Student: Which part of the target does this binder cover? The target is the YokU family protein from Peribacillus deserti, possibly one domain of it, and the binder is a nanobody, numbered here straight along its chain.
Target sequence: MNAECVWCNEGGVIVINDDVYWELPDSSRAIEITETPSLFCGGCSAVYLEAKLAAEIENQLFLIDRKQLGSSISFSQLMALPKLLKKNYFSF
Starting nanobody sequence: QVQLQESGGGLVQAGGSLRLSCAASGSTFSGYAMGWYRQAPGKEREFVATILSGGITDYADSVKGRFTISRDNAKNTVYLQMNSLKPEDTAVYYCAVSAYRYFVSRGGFKYWGQGTQVTVSS

Backbone model:
């Protein structure tokens, strides 16, 4: 039931854009990801990311060159960053 | 299941200090954001401070320099050290824990405590 709130299981959620703070995989710092598609439940006031989207963001943060990140980046800009190539990830 | 128990509230003179504690039980939250919110009579609940699992903190402008959030992951506990208290800090203070490894700015905290009263007299 993808349209129902996962916190309260009552009513549907709507998509809003919101800012998300995310700790980098190495825990060295957090970045702000602006304009992130988020789910809002008017019934219980939950705000959270769809599970698939959260997994995509986590994978992107793991695979990009994090030196390209400042303290803040938009969701669209983050997801547009090139992932590290397999060749760049493993030295030969 | 998950329970948050706050302590450390009370009555204090302006300029004084209090330390709030919030112990979480029913799960381990070492990997999650934890935070503090407050609600004064007749006002909406407002953000005070948050701390990420790696220790990175953020504060509301109204409390920067006066309040310090910290956590002890071994004790599954978050703290709020409140210094230089002012009458406008009077509120019920709520502990919150995120269900996720990220924190949404409009309040993505799933678990909340019952609140502890802080009253600052002039």
């Amino acid at each position: 039931m993808n349209a129902e709130c996962v916190w309260c299981n009552e009513g549907g959620v709507i998509v809003i854009n919101d800012d998300v703070y995310w700790e980098l995989p190495d825990s060295s710092r957090a970045i702000e990801i602006t304009e992130t598609p988020s789910l809002f439940c008017g019934g219980c006031s939950a705000v959270y990311l769809e599970a698939k989207l959260a997994a995509e963001i986590e994978n992107q943060l793991f695979l990009i060159d994090r030196k390209q990140l400042g303290s803040s980046i938009s969701f669209s800009q983050l997801m547009a960053l090139p992932k590290l190539l397999k060749k760049n990830y493993f030295s030969f | 299941q998950v329970q948050l128990q706050e302590s450390g509230g009370g009555l204090v003179q302006a300029g004084g200090s209090l330390r709030l504690s919030c112990a979480a039980s029913g799960s381990t939250f070492s990997g999650y954001a934890m935070g503090w919110y407050r609600q004064a009579p007749g006002k909406e609940r407002e953000f005070v401070a948050t701390i990420l699992s790696g220790g990175i903190t953020d504060y509301a402008d109204s409390v920067k320099g006066r309040f310090t959030i910290s956590r002890d992951n071994a004790k599954n506990t978050v703290y709020l050290q409140m210094n230089s208290l002012k009458p406008e800090d009077t509120a019920v203070y709520y502990c919150a824990v995120s269900a996720y490894r990220y924190f949404v700015s409009r309040g993505g905290f799933k678990y909340w405590g019952q609140g502890t009263q802080v009253t600052v007299s002039s």

Tutor: Mostly one strand of the target, I16 to E23, with W7, the S27–R29 loop and the V47–L49 stretch beside it. The surface mixes greasy and aromatic residues (V20, Y21, W22, L49) with acids (D18, D19, E23). The nanobody's CDR3 lies along the strand and reaches W7, while its CDR2 sits near E23 and R29. Both the structures and the effects on binding are computed, by scoring interfaces that a model generates, and nothing here is measured.

Student: Start with F103I in CDR3. The binder's F103 pairs backbone to backbone with the target's Y21 and rests its ring on the same residue. What happens?

Tutor: The replacement is predicted to be advantageous, and I103 joins the parent sequence. The backbone pairing with Y21 stays, but the side-chain packing is no longer seen. Nearby, the binder's R106 gains contact with I16 and S105 loses a hydrogen bond to D18. These contacts don't explain the gain.

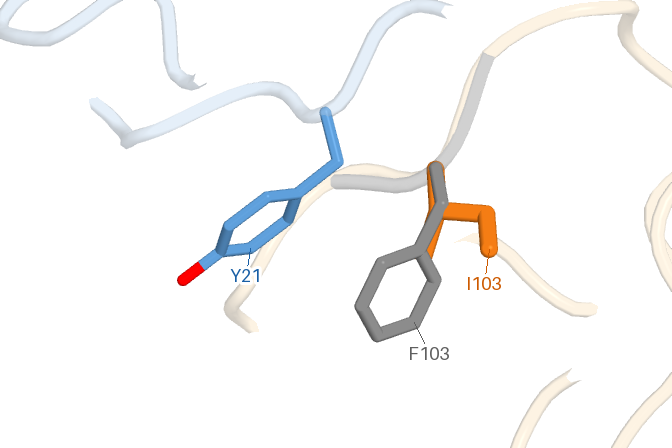
Close-up of F103I beside the target's Y21, with the old side chain in gray, the new one in orange and the target residue in blue. Dashes in these pictures mark polar contacts in a single prediction; only those that persist from model to model count as bonds in the text.

Student: Next is Y102M, also in CDR3. Y102 lies against the target's V20, W22 and L49, and its side chain hydrogen-bonds to the backbone of L49.

Tutor: Predicted affinity decreases sharply, so Y102 stays. The model no longer places M102 with confidence, which leaves no new contacts to read. Methionine is greasy but has neither an aromatic ring nor a hydroxyl, and that probably matters here.

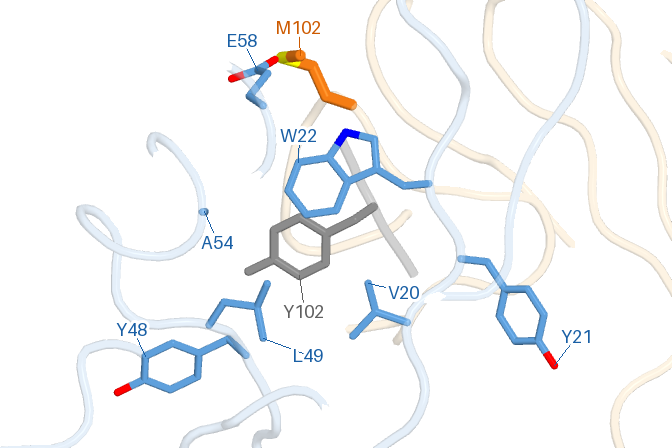
Close-up of Y102M, laid onto the earlier design's pose, near the target's V20, W22 and L49.

Student: Then what about Y102F, which keeps the ring? It comes together with R106G, and R106 forms a salt bridge with the target's D18, a backbone hydrogen bond to D18 and packing against I16 and D18.

Tutor: The pair is predicted to be strongly damaging and is not kept. Neither new residue has a reliable placement. F102 lacks the hydroxyl and G106 lacks the positive charge, so either loss could contribute, and this variant can't separate them.

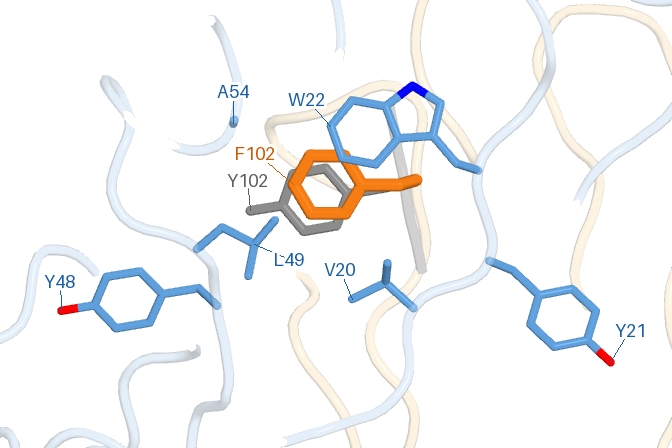
Close-up of Y102F near the target's V20, W22 and L49.

Student: Consider S105A with R106T. S105 pairs backbone to backbone with the target's D19 and packs on it, and R106 has the D18 contacts just described.

Tutor: The modelled interface deteriorates badly, and the parent sequence is unchanged. Again the new residues can't be placed reliably. Threonine has no charge to offer D18, which is a likely part of the problem, though the share due to S105A is unknown.

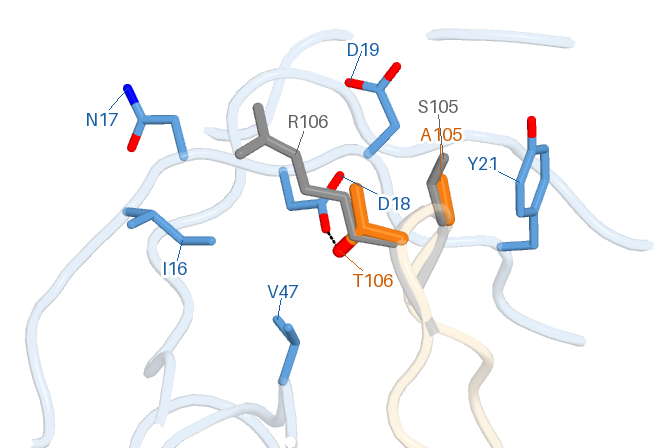
Close-up of S105A and R106T near the target's D18 and D19.

Student: Now A33P in CDR1 with L52F in CDR2. A33 has no steady contact with the target, and L52 touches only E23.

Tutor: This variant is predicted to be strongly advantageous, and both replacements are carried forward. P33 still makes no steady contact, whereas F52 reaches Y21, W22, E23 and A30. A larger aromatic side chain plausibly suits this patch, but A33P is never tested apart from it, so the credit stays shared.

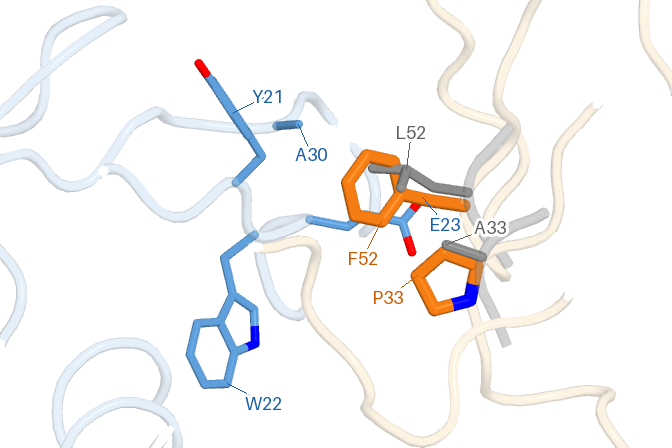
Close-up of A33P and L52F near the target's Y21, W22, E23 and A30.

Student: With F52 in the parent sequence, try Y100W and K110L in CDR3. Y100 hydrogen-bonds to the target's W7 and packs on W7 and Y48, and K110 also rests against W7.

Tutor: The pair is predicted to be damaging. W100 keeps Y48 but loses both its contacts with W7, while L110 still lies on W7. The binder's A99 and Y111 move onto W7 and I56 onto A30, without rescuing the prediction. The lost hydrogen bond may be one cause, so the parent sequence stands.

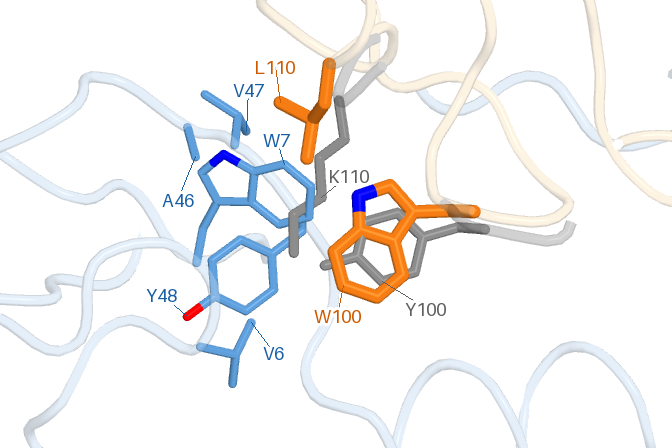
Close-up of Y100W and K110L near the target's W7 and Y48.

Student: Y102D comes with V104I. Y102 has its greasy contacts and its bond to L49, and V104 packs on the target's D18 and V47.

Tutor: Predicted affinity falls steeply, and neither replacement is kept. No trustworthy placement emerges for either residue. A charged aspartate is a poor match for V20, W22 and L49, which probably weighs heavily, though V104I can't be judged from this pair.

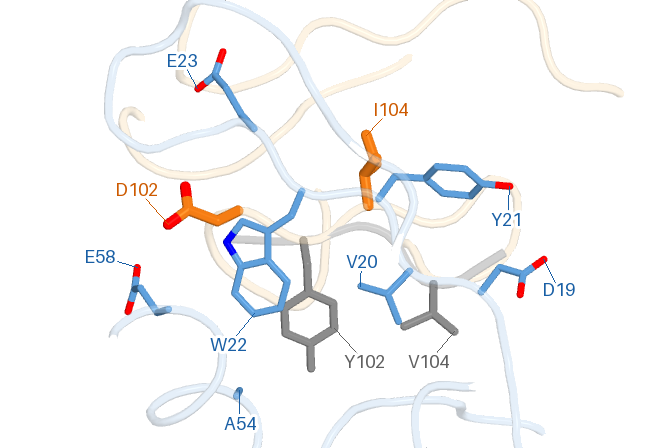
Close-up of Y102D and V104I, laid onto the earlier design's pose, near the target's V20, W22 and D19.

Student: In CDR2, take F52Y with G54F. F52 touches Y21, W22, E23 and A30 of the target, and G54 gives a backbone hydrogen bond to E23.

Tutor: That is predicted to be damaging, so F52 and G54 remain. Y52 keeps E23 and A30 but loses Y21 and W22. F54 keeps the backbone bond and adds packing on E23 and S27. The reduced aromatic contact at position 52 may outweigh what F54 gains, but the two effects can't be split.

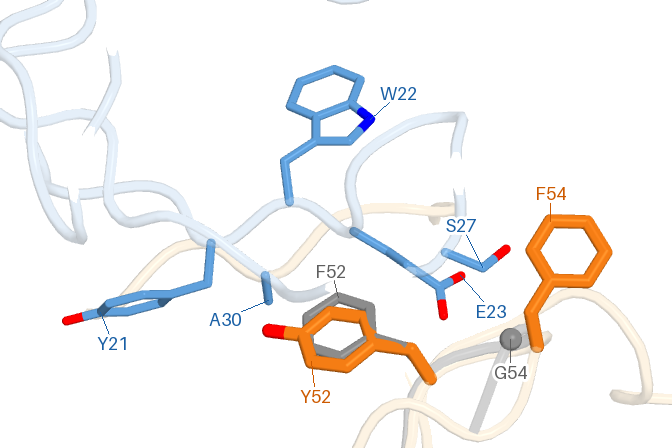
Close-up of F52Y and G54F near the target's Y21, W22, E23 and S27.

Student: Does G54N alone do any differently? The old glycine's only contact is that backbone bond to E23.

Tutor: It too is predicted to be damaging, and it is set aside. N54 packs on the target's R29 instead, and the bond to E23 disappears. Contacts also thin out elsewhere in the binder: F52 leaves W22, I56 leaves E23 and R106 leaves I16. A side chain here seems to disturb how the loop sits.

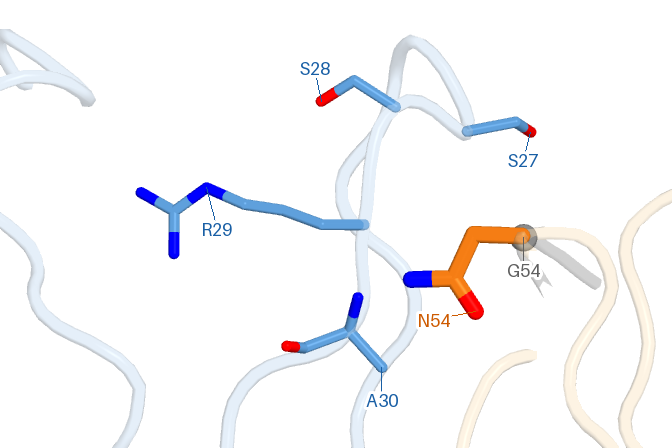
Close-up of G54N near the target's S27, S28 and R29, with the old binder laid onto the new pose.

Student: F52N and Y102K change two aromatic residues at once. F52 covers Y21, W22, E23 and A30, and Y102 covers V20, W22 and L49.

Tutor: The modelled interface deteriorates severely, and both aromatics stay in the parent sequence. The model can't settle either new residue. Both replacements are polar and non-aromatic where the target is largely greasy, a likely mismatch, with no way to divide the blame.

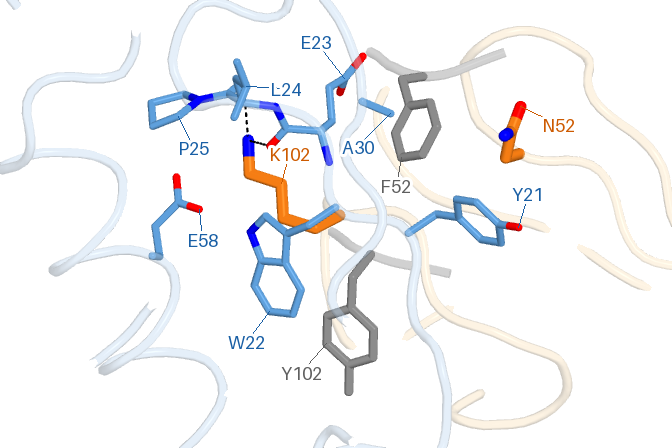
Close-up of F52N and Y102K near the target's Y21, W22 and E23.

Student: Back to position 103 with I103Q. The isoleucine pairs with Y21 through its backbone.

Tutor: Predicted affinity decreases, so I103 stays. Q103 keeps the backbone pairing, yet F52 loses its contact with W22. Since the pairing survives, the side chain is the likelier issue, and a polar one appears less suitable beside Y21.

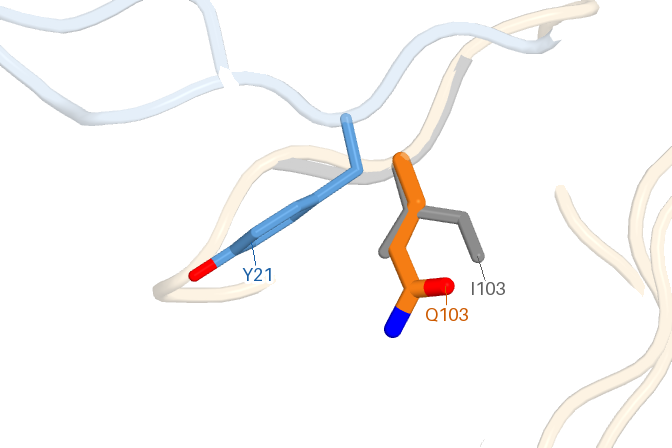
Close-up of I103Q beside the target's Y21.

Student: G54Y arrives with R106Y. G54 has its backbone bond to E23, and R106 has its salt bridge and backbone bond to D18 plus packing on I16 and D18.

Tutor: The pair is predicted to be damaging and is not adopted. Y54 keeps the bond to E23 and touches S27. Y106 keeps the backbone bond to D18 and packs on D18 and V47, but the salt bridge is gone, and V104 no longer touches D18. Losing the charge opposite D18 is a plausible cost, alongside whatever G54Y contributes.

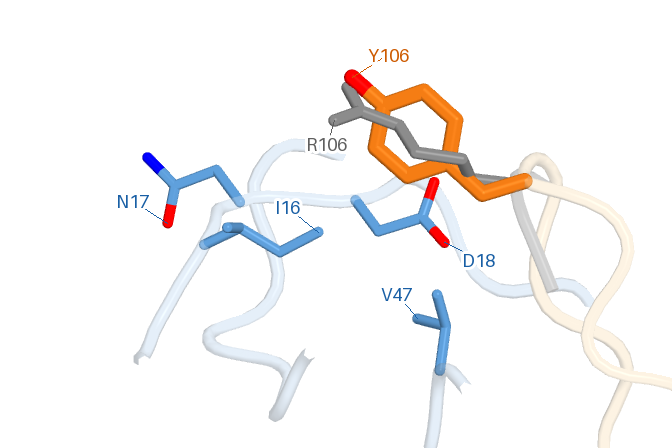
Close-up of R106Y near the target's I16, D18 and V47.

Student: What of G54I with Y100S? G54 bonds to E23 through its backbone, and Y100 hydrogen-bonds to W7 and packs on W7 and Y48.

Tutor: This is predicted to be strongly damaging, and the parent sequence holds. I54 packs on E23, S27 and S28 but loses the backbone bond. S100 makes no steady contact at all, while F52 leaves W22 and I56 leaves E23. Serine is probably too small to replace tyrosine at W7, though G54I may share the blame.

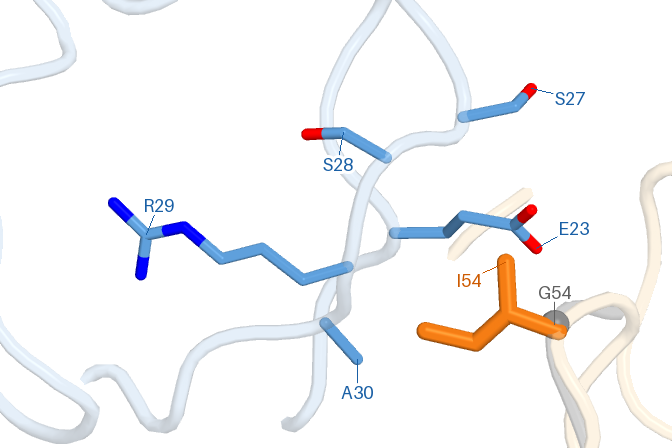
Close-up of G54I near the target's E23, S27 and S28, with the old binder laid onto the new pose.

Student: I56Y is a single replacement in CDR2. I56 packs on the target's E23, S28 and R29.

Tutor: It is predicted to be tolerated, with affinity about level, so I56 stays. Y56 gains a backbone hydrogen bond to E23 and packs on E23, R29 and A30, giving up S28. The contacts shift without a clear net effect, which suggests that this position accepts different sizes.

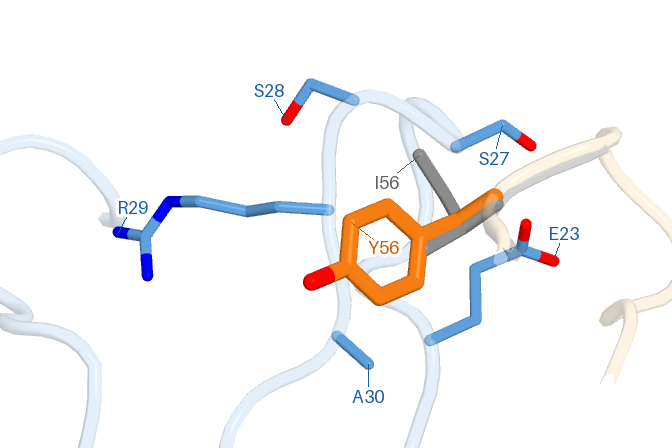
Close-up of I56Y near the target's E23, S28, R29 and A30.

Student: And I56V with Y100L? I56 has the same three neighbours, and Y100 has its hydrogen bond to W7 and its packing on W7 and Y48.

Tutor: Predicted affinity barely moves, and the parent sequence is retained. V56 bonds to E23 through its backbone and packs on E23, S27, R29 and A30. L100 loses the hydrogen bond but still covers W7 and Y48. Greasy bulk may partly stand in for tyrosine there, unless V56 is offsetting a loss.

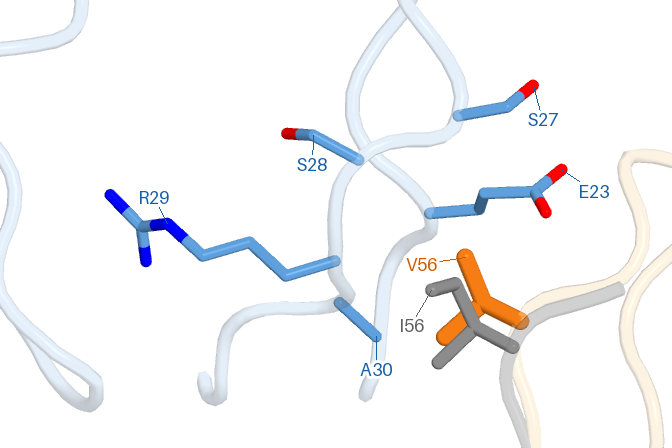
Close-up of I56V near the target's E23, S27, R29 and A30.

Student: F52E is paired with S105P. F52 touches Y21, W22, E23 and A30, and S105 pairs with D19 through its backbone and packs on D19 and Y21.

Tutor: The combination is predicted to be strongly damaging, so it goes no further. Neither residue is placed with confidence. An acid near E23 invites repulsion, and proline is a poor fit for backbone pairing. Either could be at fault.

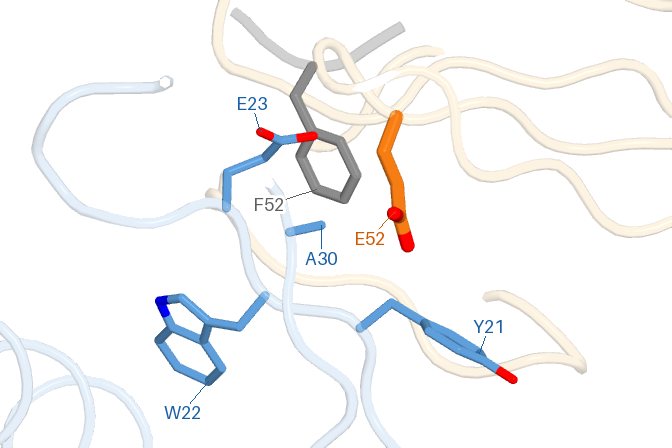
Close-up of F52E near the target's Y21, W22, E23 and A30.

Student: G54N returns, now with R106P. G54 bonds to E23, and R106 holds D18 by its salt bridge and backbone bond and also packs on I16.

Tutor: Predicted affinity drops heavily, and both old residues stay. N54 now hydrogen-bonds to E23 and to the backbone of S27, and V104 gains V20, Y48 and L49. P106, however, only grazes D18, and F52 leaves W22. G54N alone is less harmful, so R106P probably adds damage by giving up the charge and the backbone bond.

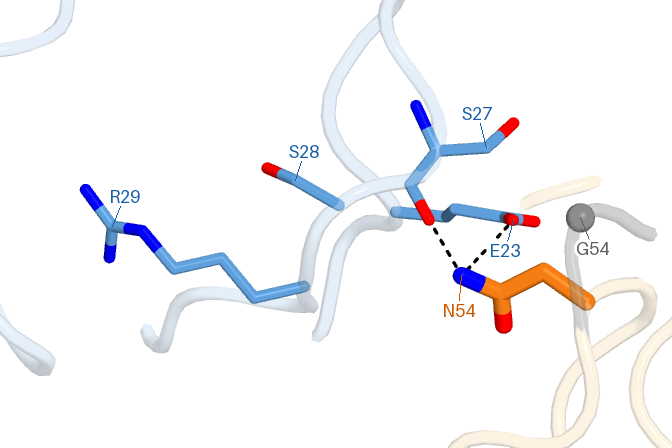
Close-up of G54N near the target's E23, S27, S28 and R29.

Student: Then I56S with R101E. I56 packs on E23, S28 and R29, and R101 makes only slight contact with the target's W22 and E58.

Tutor: The modelled interface improves, and both replacements enter the parent sequence. S56 hydrogen-bonds to E23 through both backbone and side chain, and its side chain also bonds to the backbones of S27 and R29. E101 sits near E58, a like charge that should not help, and S53 loses its bond to E23. The new polar bonds at S56 are the likelier source of the gain, but the pair is not separated.

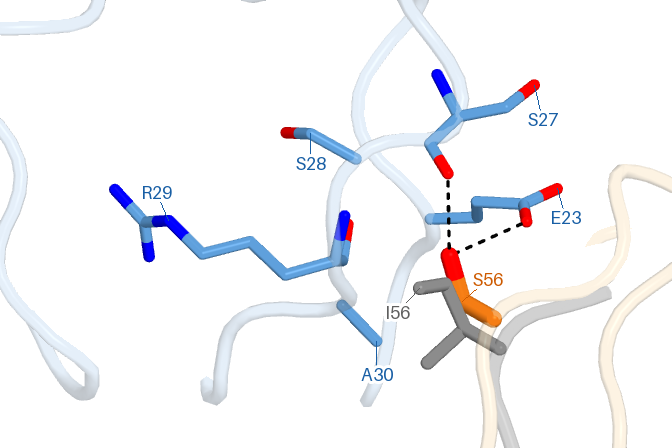
Close-up of I56S near the target's E23, S27, S28 and R29.

Student: Where does that leave the best design?

Tutor: It is this last parent sequence, carrying A33P, L52F, I56S, R101E and F103I. It is predicted to bind far better than the starting nanobody, and the model places its interface with confidence.
Final nanobody sequence: QVQLQESGGGLVQAGGSLRLSCAASGSTFSGYPMGWYRQAPGKEREFVATIFSGGSTDYADSVKGRFTISRDNAKNTVYLQMNSLKPEDTAVYYCAVSAYEYIVSRGGFKYWGQGTQVTVSS

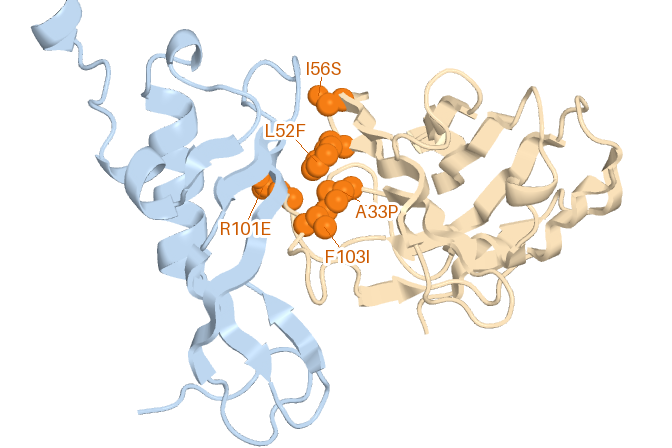
The whole final complex, with the target in pale blue, the binder in pale orange and the side chains that differ from the start as orange spheres.

Student: So what does this target want from a binder?

Tutor: The predictions favor tyrosine at binder position 102, against V20, W22 and L49. Methionine alone is strongly damaging there, and phenylalanine, aspartate and lysine fail in company with other edits. At 52 they favor phenylalanine, over Y21, W22, E23 and A30. Tyrosine, asparagine and glutamate all appear in losing pairs, so the warning against polar or acidic groups is likely but not isolated.

Opposite D18, arginine at 106 looks valuable: every variant without its charge does worse, always with a second edit present. S105, paired with D19, is best left alone, on similarly shared evidence. At 54, glycine is favored. Asparagine alone is damaging, and larger greasy or aromatic residues do no better in pairs.

Position 100 needs enough bulk to cover W7 and Y48. Tyrosine is the safe choice, leucine may be tolerated, and serine looks too small. Position 103 favors isoleucine over phenylalanine or glutamine, while its backbone pairs with Y21 in all three cases. Position 56 is forgiving, and a small polar serine that can bond around E23 and the S27–R29 loop is the promising option. The benefits of A33P and R101E remain unproven, and an acid facing E58 is not something to copy on its own account.